# Minibinder variants against ketohydroxyglutarate aldolase

The target was ketohydroxyglutarate aldolase from Cystobacterineae.

Target sequence: MPGKTPVSVLIDAAPPDRFEDVIARLQAAGLEIEQVLEESGVVLGSAEPDRLPSLSAVRGATVEAQRSVRLSPPDSDIQ

Starting binder sequence: ARRRMEALRERALSRYSSEETRNKLRSFSNLLFRRLEREGPGNPVAQAAIVDRLGSALDEGAAPVARQ

Predicted structure:
């Protein structure tokens, strides 16, 4: 694994915060953005696993990482 | 509302063979399913808004061309 895991983020920017402000916080916390779905407020990207707690702490963002599926390389017979 | 979201997700997932893409769609769908469980009971307005957000996200994430 390259050391990054796919994550999805749902953004709920409250009035003092803008959509862009939440995105900037996510990037500062280590999110590498791949795609922004502006109408839905969804951001698709990747982050190192040890950054996931920091991403989850960002106010106005809800983070879902794809770590619980059995697609992880350590079980490689599915490869 | 939940059944509608499940149907939208399954339709979008059936369009892709890439496991990476399907995992992405599954992942952000889970965010909205969780939102529905938290905010949806007794709140049809929130249910409708969440379903609409999921549909938009699936269209945006699934269709690089399409809507021209």
């Amino acid at each position: 694994m390259p050391g990054k895991t796919p994550v999805s983020v749902l953004i709920d920017a409250a009035p003092p915060d803008r959509f862009e402000d939440v995105i900037a916080r996510l990037q500062a916390a280590g999110l590498e953005i791949e795609q922004v779905l502006e109408e839905s407020g969804v951001v698709l990207g990747s982050a190192e696993p040890d950054r996931l707690p920091s991403l989850s702490a960002v106010r106005g963002a809800t983070v879902e990482a794809q770590r619980s599926v059995r697609l992880s390389p350590p079980d490689s017979d599915i490869q | 509302a939940r059944r509608r979201m499940e149907a939208l997700r399954e339709r979008a997932l059936s369009r892709y063979s890439s496991e990476e893409t399907r995992n992405k769609l599954r992942s952000f769908s889970n965010l909205l399913f969780r939102r529905l469980e938290r905010e949806g009971p007794g709140n049809p307005v929130a249910q409708a808004a969440i379903v609409d957000r999921l549909g938009s996200a699936l269209d945006e994430g699934a269709a690089p061309v399409a809507r021209q």

All structures and outcomes here were computed rather than measured, so every effect on binding should be read as a prediction.

## S27->L + F28->N

S27->L + F28->N was computed to be strongly unfavorable against the starting design, which remained the running best. On the binder's second helix, S27 had hydrogen-bonded to target S8 and rested against Q66, while binder F28 had covered target V42 and L44. The mutant could not be placed reliably on the target. Losing a hydrogen-bonding hydroxyl or putting an amide against a nonpolar patch could each have been responsible.

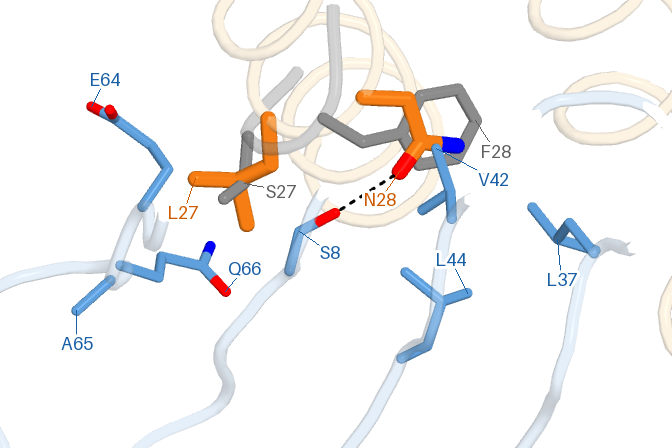
Binder S27->L + F28->N near target S8, V42, L44 and Q66, with old side chains in gray, new ones in orange and target residues in blue. Throughout, dashed lines are the polar contacts of just the one model drawn; the discussion ignores those that don't recur across predictions.

## E19->M + L31->Y

The E19->M + L31->Y mutant badly underperformed the running best in silico. Binder E19 had made no steady target contact, but L31, on helix 2, had lain across two target strands, touching S8, V9, L10, T62, V63 and E64. No dependable bound structure emerged. Tyrosine may have been too bulky for that site, although its effect was not separated from the methionine's.

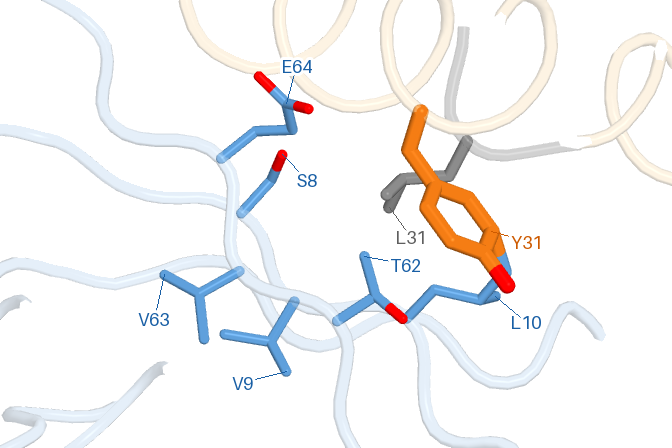
Binder L31->Y beside target S8 to L10 and T62 to E64.

## D52->A + R53->Q

D52->A + R53->Q was predicted to be tolerated, ranking about level with the running best, and was not kept. Neither residue at binder position 52 held a steady target contact. On helix 3, binder R53 had leaned on target L10, formed a salt bridge with D12 and hydrogen-bonded to the backbones of I11 and S40. Glutamine retained only the S40 bond, while the backbone of binder A57 gained its own bond to target S40, perhaps offsetting some of the loss.

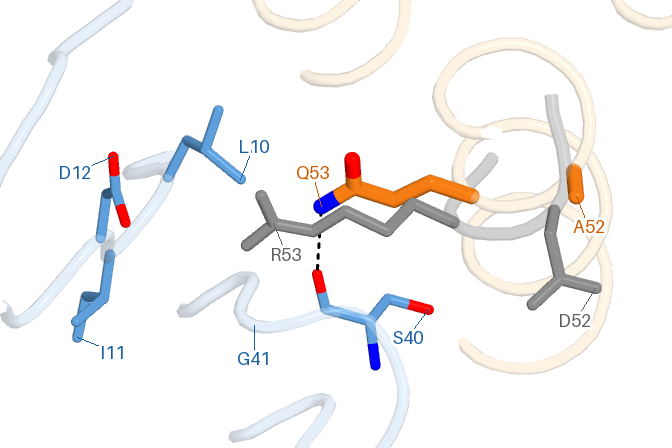
Binder D52->A + R53->Q with target L10, I11, D12 and S40.

## F28->K

On its own, F28->K was predicted to be severely damaging. The binder's phenylalanine had sat against target V42 and L44, and with lysine the complex had no trustworthy arrangement. Those hydrocarbon side chains offer nothing to compensate a partly buried charge, which suggested that the position needed a nonpolar residue.

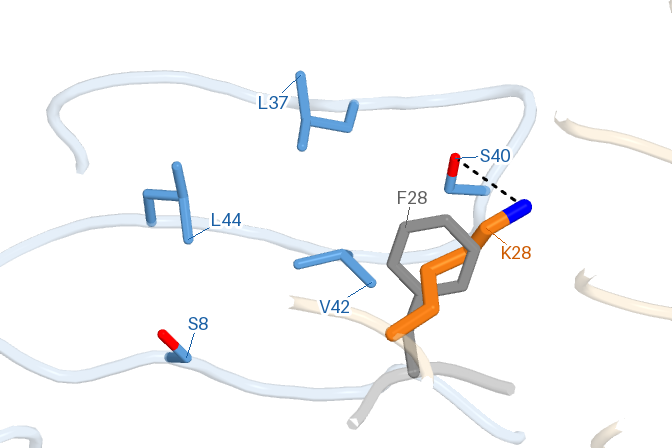
Binder F28->K facing target L37, V42 and L44.

## F28->Y + R35->G

Combining F28->Y + R35->G was computed to be highly unfavorable. Binder F28 had contacted target V42 and L44, and binder R35 had paired with target D12; the mutant's placement was too uncertain to assign new contacts. Tyrosine added a polar hydroxyl to a ring facing nonpolar surface, while glycine removed a positive charge and tends to loosen helices. Either could have contributed.

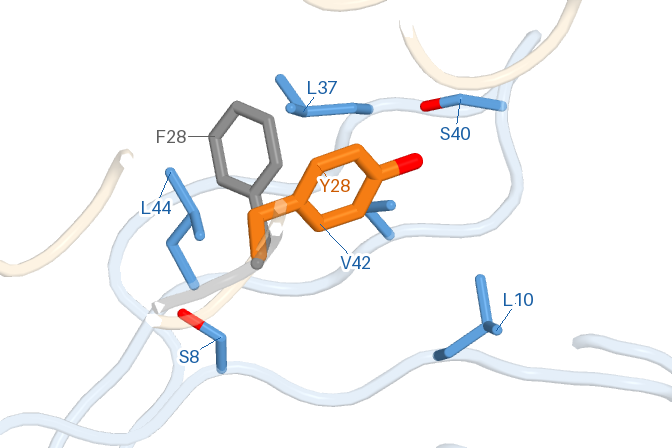
Binder F28->Y, laid onto the earlier design's pose, near target L10, L37, V42 and L44.

## L31->K + E60->L

In silico, L31->K + E60->L underperformed by a wide margin. Binder L31 had supplied nonpolar contact across the target strands bearing L10 and T62. Binder E60, on helix 3, had lain against target L37 and E39 and hydrogen-bonded to S40 and the E39 backbone. No reliable complex was obtained, plausibly because one swap put charge into a packing site and the other removed a hydrogen-bond acceptor.

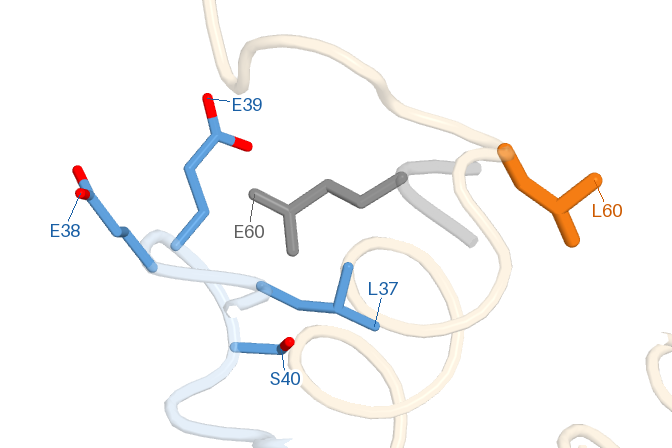
Binder E60->L, overlaid on the earlier design's pose, beside target L37, E38, E39 and S40.

## L31->F + E60->P

L31->F + E60->P was predicted to be very damaging. The bound orientation became uncertain, leaving no identifiable replacement for binder L31's strand contacts or binder E60's bonds to the target loop. Phenylalanine is hydrophobic but wider and flatter than leucine, and proline could have distorted helix 3. The pair did not reveal which mattered more.

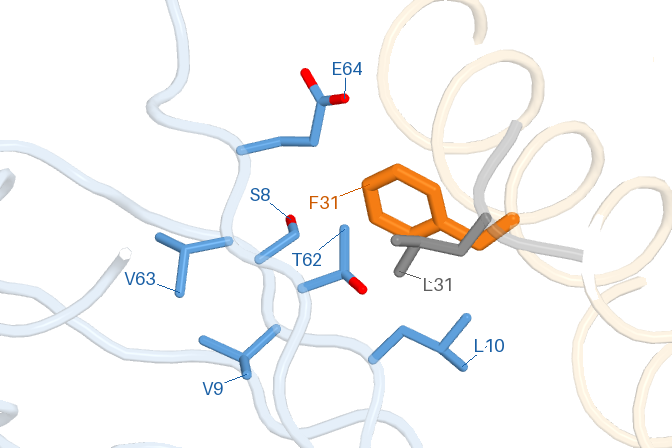
Binder L31->F against target S8 to L10 and T62 to E64.

## R53->H

The single swap R53->H was computed to be strongly unfavorable. Binder R53 had reached target L10, I11, D12 and S40, whereas the histidine mutant found no convincing placement. Lost charge alone seemed an incomplete explanation, since neutral glutamine had been tolerated alongside D52->A. A short, rigid ring may have been unable to position a hydrogen-bond donor as those flexible side chains did.

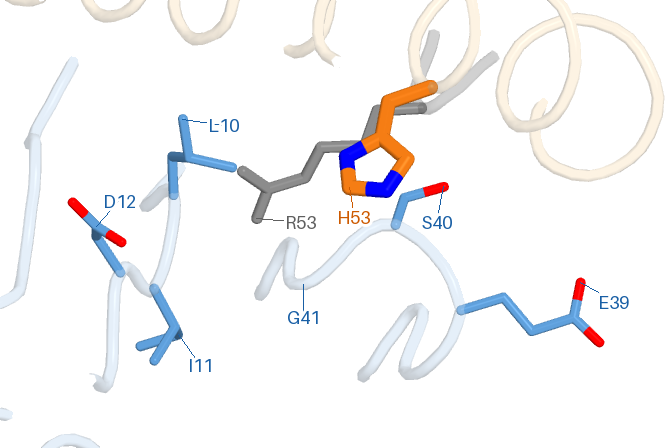
Binder R53->H near target L10, I11, D12 and S40.

## N30->Y

With N30->Y, the binder greatly underperformed in silico. Its N30, on helix 2, had touched only target E64, yet the mutant yielded no credible bound structure. That modest contact did not account for so large a drop; crowding by the aromatic ring was one possibility.

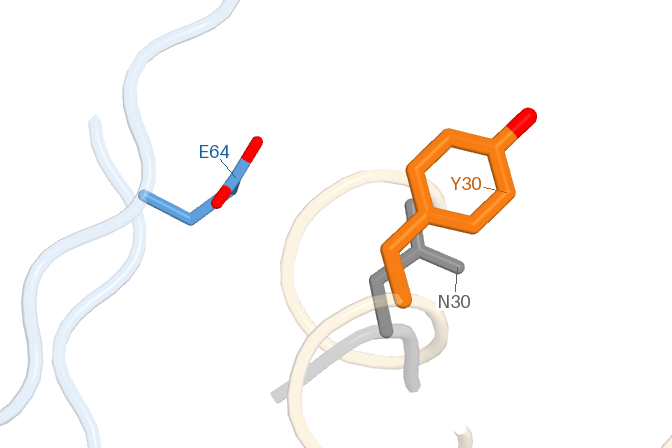
Binder N30->Y next to target E64.

## P41->R + R53->G

P41->R + R53->G was predicted to be severely damaging. Binder P41 lay in a loop without lasting target contact, while binder R53 had linked target I11 and D12 with S40. The mutant's position on the target was unresolved. Glycine has no side chain to span that gap and may have weakened helix 3, though an effect of the loop swap could not be excluded.

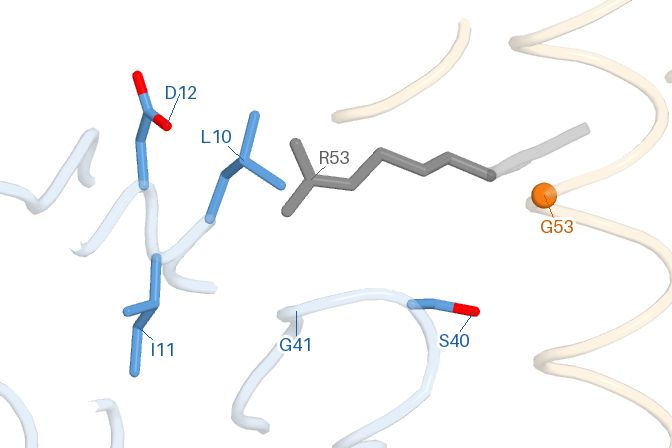
Binder R53->G with target L10, I11, D12 and S40.

## R35->K + G61->L

R35->K + G61->L outperformed the starting design in silico and became the running best. Binder K35 preserved arginine's salt bridge to target D12. Binder G61 had only grazed target L37, and leucine brushed Q35 and L44 as well. Next door, binder E60 gained hydrogen bonds to the backbones of target E38 and S40. Replacing glycine may have steadied helix 3 and seated E60 better, but neither swap was tested alone.

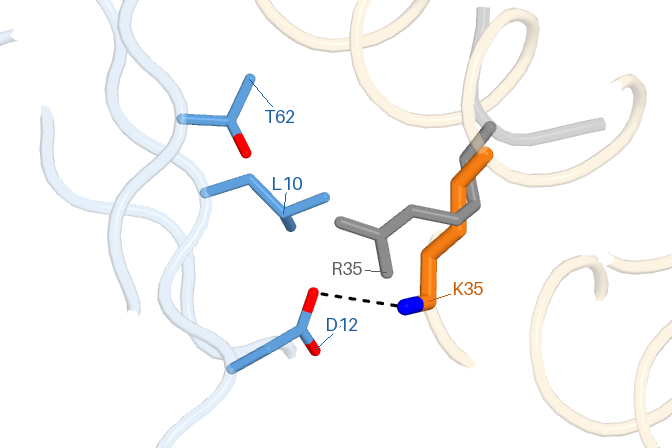
Binder R35->K near target L10, D12 and T62.

## F28->L + R53->A

Against the new running best, F28->L + R53->A was computed to be unfavorable and was dropped. Binder F28 had been resting on target V42, and binder R53 had engaged target L10, I11, D12 and S40. The mutant gave no dependable geometry. Leucine kept position 28 nonpolar, whereas alanine could make none of arginine's side-chain bonds, so R53->A seemed the likelier cause, though this remained an inference.

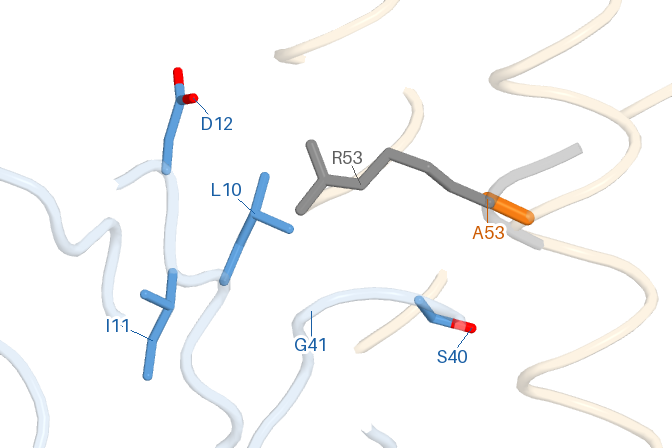
Binder R53->A beside target L10, I11, D12 and S40.

## S56->T + P64->V

S56->T + P64->V was predicted to be strongly advantageous, and both swaps were carried forward. Binder T56 lay against target E39 and S40, as serine had. Binder V64 made firmer contact with target Q35, which proline had only skimmed, and binder R53 settled against target S40. Threonine's extra methyl may have tightened the fit, and removing proline may have regularized the end of helix 3. The gain belonged to the pair.

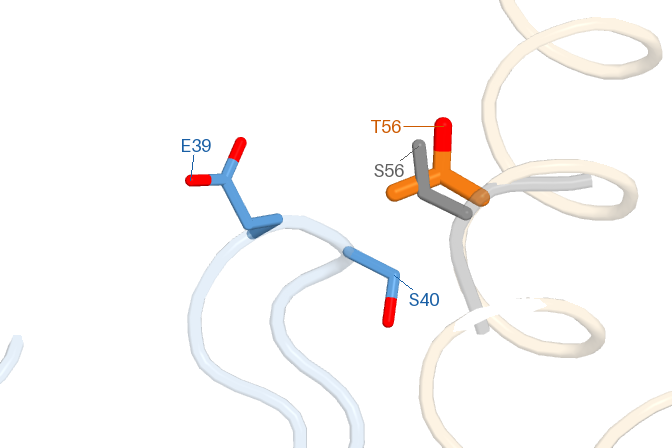
Binder S56->T against target E39 and S40.

## R34->V + E60->L

The R34->V + E60->L mutant underperformed the running best heavily in silico. Binder R34 had formed a salt bridge with target E64, but valine held no steady contact. Binder L60 still touched target L37 yet lost glutamate's hydrogen bonds to E38, E39 and S40. Binder R53 also lost its packing against target S40, while binder N30 gained a bond to target E64. The lost polar contacts apparently outweighed any relief from removing a negative charge near target E39.

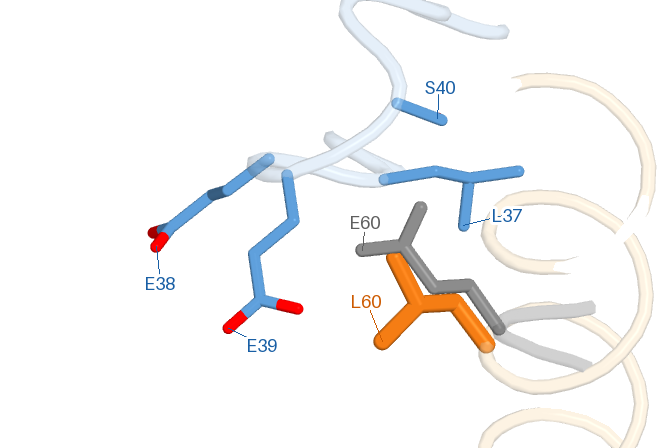
Binder E60->L alongside target L37, E38, E39 and S40.

## V64->L

V64->L was computed to be roughly neutral, so the running best kept valine. Both binder side chains rested against target Q35. The longer leucine gained no new partner, suggesting that either aliphatic residue was sufficient there.

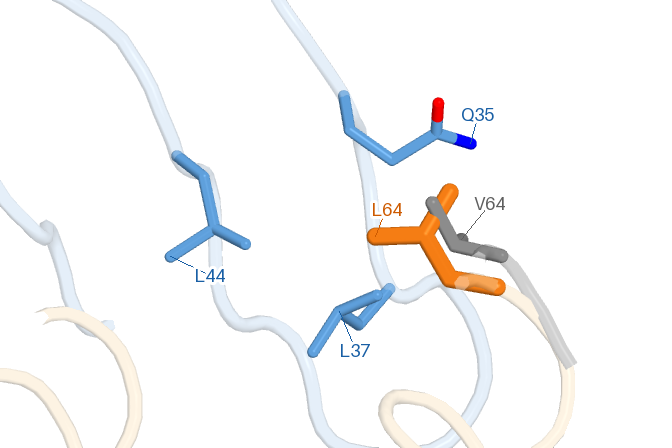
Binder V64->L near target Q35, L37 and L44.

## F28->I

F28->I was computed to be favorable and joined the running best. Binder F28 had by then been seated only against target V42, whereas isoleucine engaged both V42 and L44. Along helix 2, binder S27 gained contact with target E64, binder N30 hydrogen-bonded to the same residue, and binder K35 met target L10. A like-charge approach between binder E20 and target E34 also disappeared. The smaller, branched side chain may have let the whole helix sit more snugly.

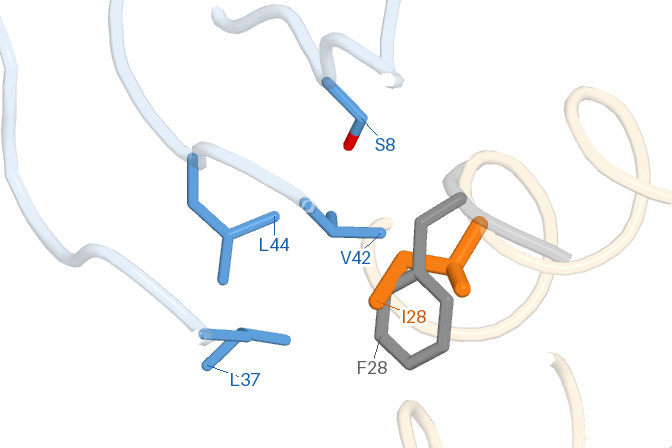
Binder F28->I facing target S8, L37, V42 and L44.

## I28->V

I28->V was predicted to be tolerated, with no clear change in rank, and isoleucine stayed. Where binder I28 had pressed against target V42 and L44, valine only brushed them and S8. Binder E39 also came near the like-charged target D12. The lighter contacts did not explain the level outcome, though a compact nonpolar shape may have mattered more than filling the patch completely.

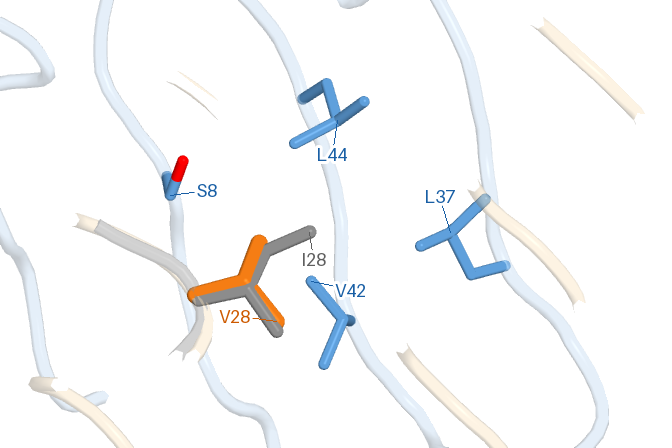
Binder I28->V with target S8, L37, V42 and L44.

## S27->H + K35->H

S27->H + K35->H underperformed in silico and was set aside. Binder H27 touched target P6 and Q66 but lacked serine's hydrogen bond to S8 and its contact with E64. Binder H35 stayed against target L10 without lysine's salt bridge to D12.

The binder also shifted: its K24 left target Q66 for L44 and a salt bridge with target E34, which binder E20 also approached. Binder I28 lost target V42, and binder N30 lost its bond to target E64. A ring in place of the small serine might have displaced the helix, as might the missing charge pair.

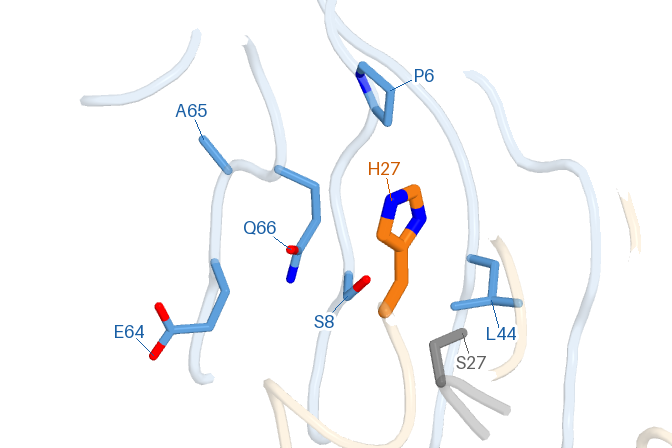
Binder S27->H among target P6, S8, E64 and Q66.

## L31->M + A57->S

L31->M + A57->S was predicted to be damaging, leaving the running best unchanged. Binder M31 kept most of leucine's partners but lost target V63. Binder S57, like alanine, only grazed target L37, S40 and V42. Binder N30 lost its hold on target E64, and binder R34 lost a hydrogen bond to the target V63 backbone. These losses clustered around position 31, hinting that methionine fitted less well, although the swaps were not separated.

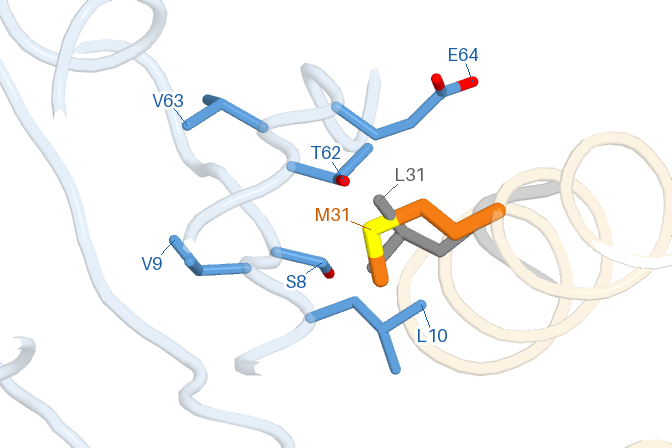
Binder L31->M beside target S8 to L10 and T62 to E64.

## F28->I + R35->K + S56->T + G61->L + P64->V

Sequence of the overall best design: ARRRMEALRERALSRYSSEETRNKLRSISNLLFRKLEREGPGNPVAQAAIVDRLGTALDELAAVVARQ

This design far outperformed the start in silico, and its interface was predicted with confidence.

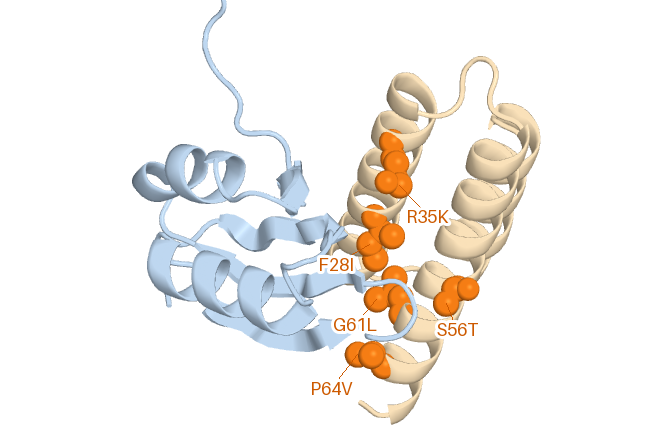
The whole final complex, with the target in pale blue, the binder in pale orange and side chains that differ from the start as orange spheres.

## What the predictions favored

On binder helix 2, the predictions favored branched aliphatic side chains against the target's strands: leucine at 31, across target S8 to L10 and T62 to E64, and isoleucine or valine at 28, facing target V42 and L44. Around them, the best design kept small polar residues at binder 27 and 30, bonding to target S8 and E64, and positive residues at binder 34 and 35, pairing with target E64 and D12.

On binder helix 3, they favored hydrogen bonds to the target's E38 to S40 loop, from glutamate at 60 and a long, flexible donor at 53. Arginine served there, as did glutamine when paired with D52->A. Binder L61 was favorable together with K35, and T56 together with V64, where leucine did about as well.

The clearest things to avoid in the binder were lysine at 28, tyrosine at 30 and histidine at 53, each predicted to be severely damaging alone. Paired swaps also argued, less directly, against replacing L31, enlarging S27, cutting R53 down to alanine or glycine, and giving up the polar contacts of binder positions 34, 35 and 60.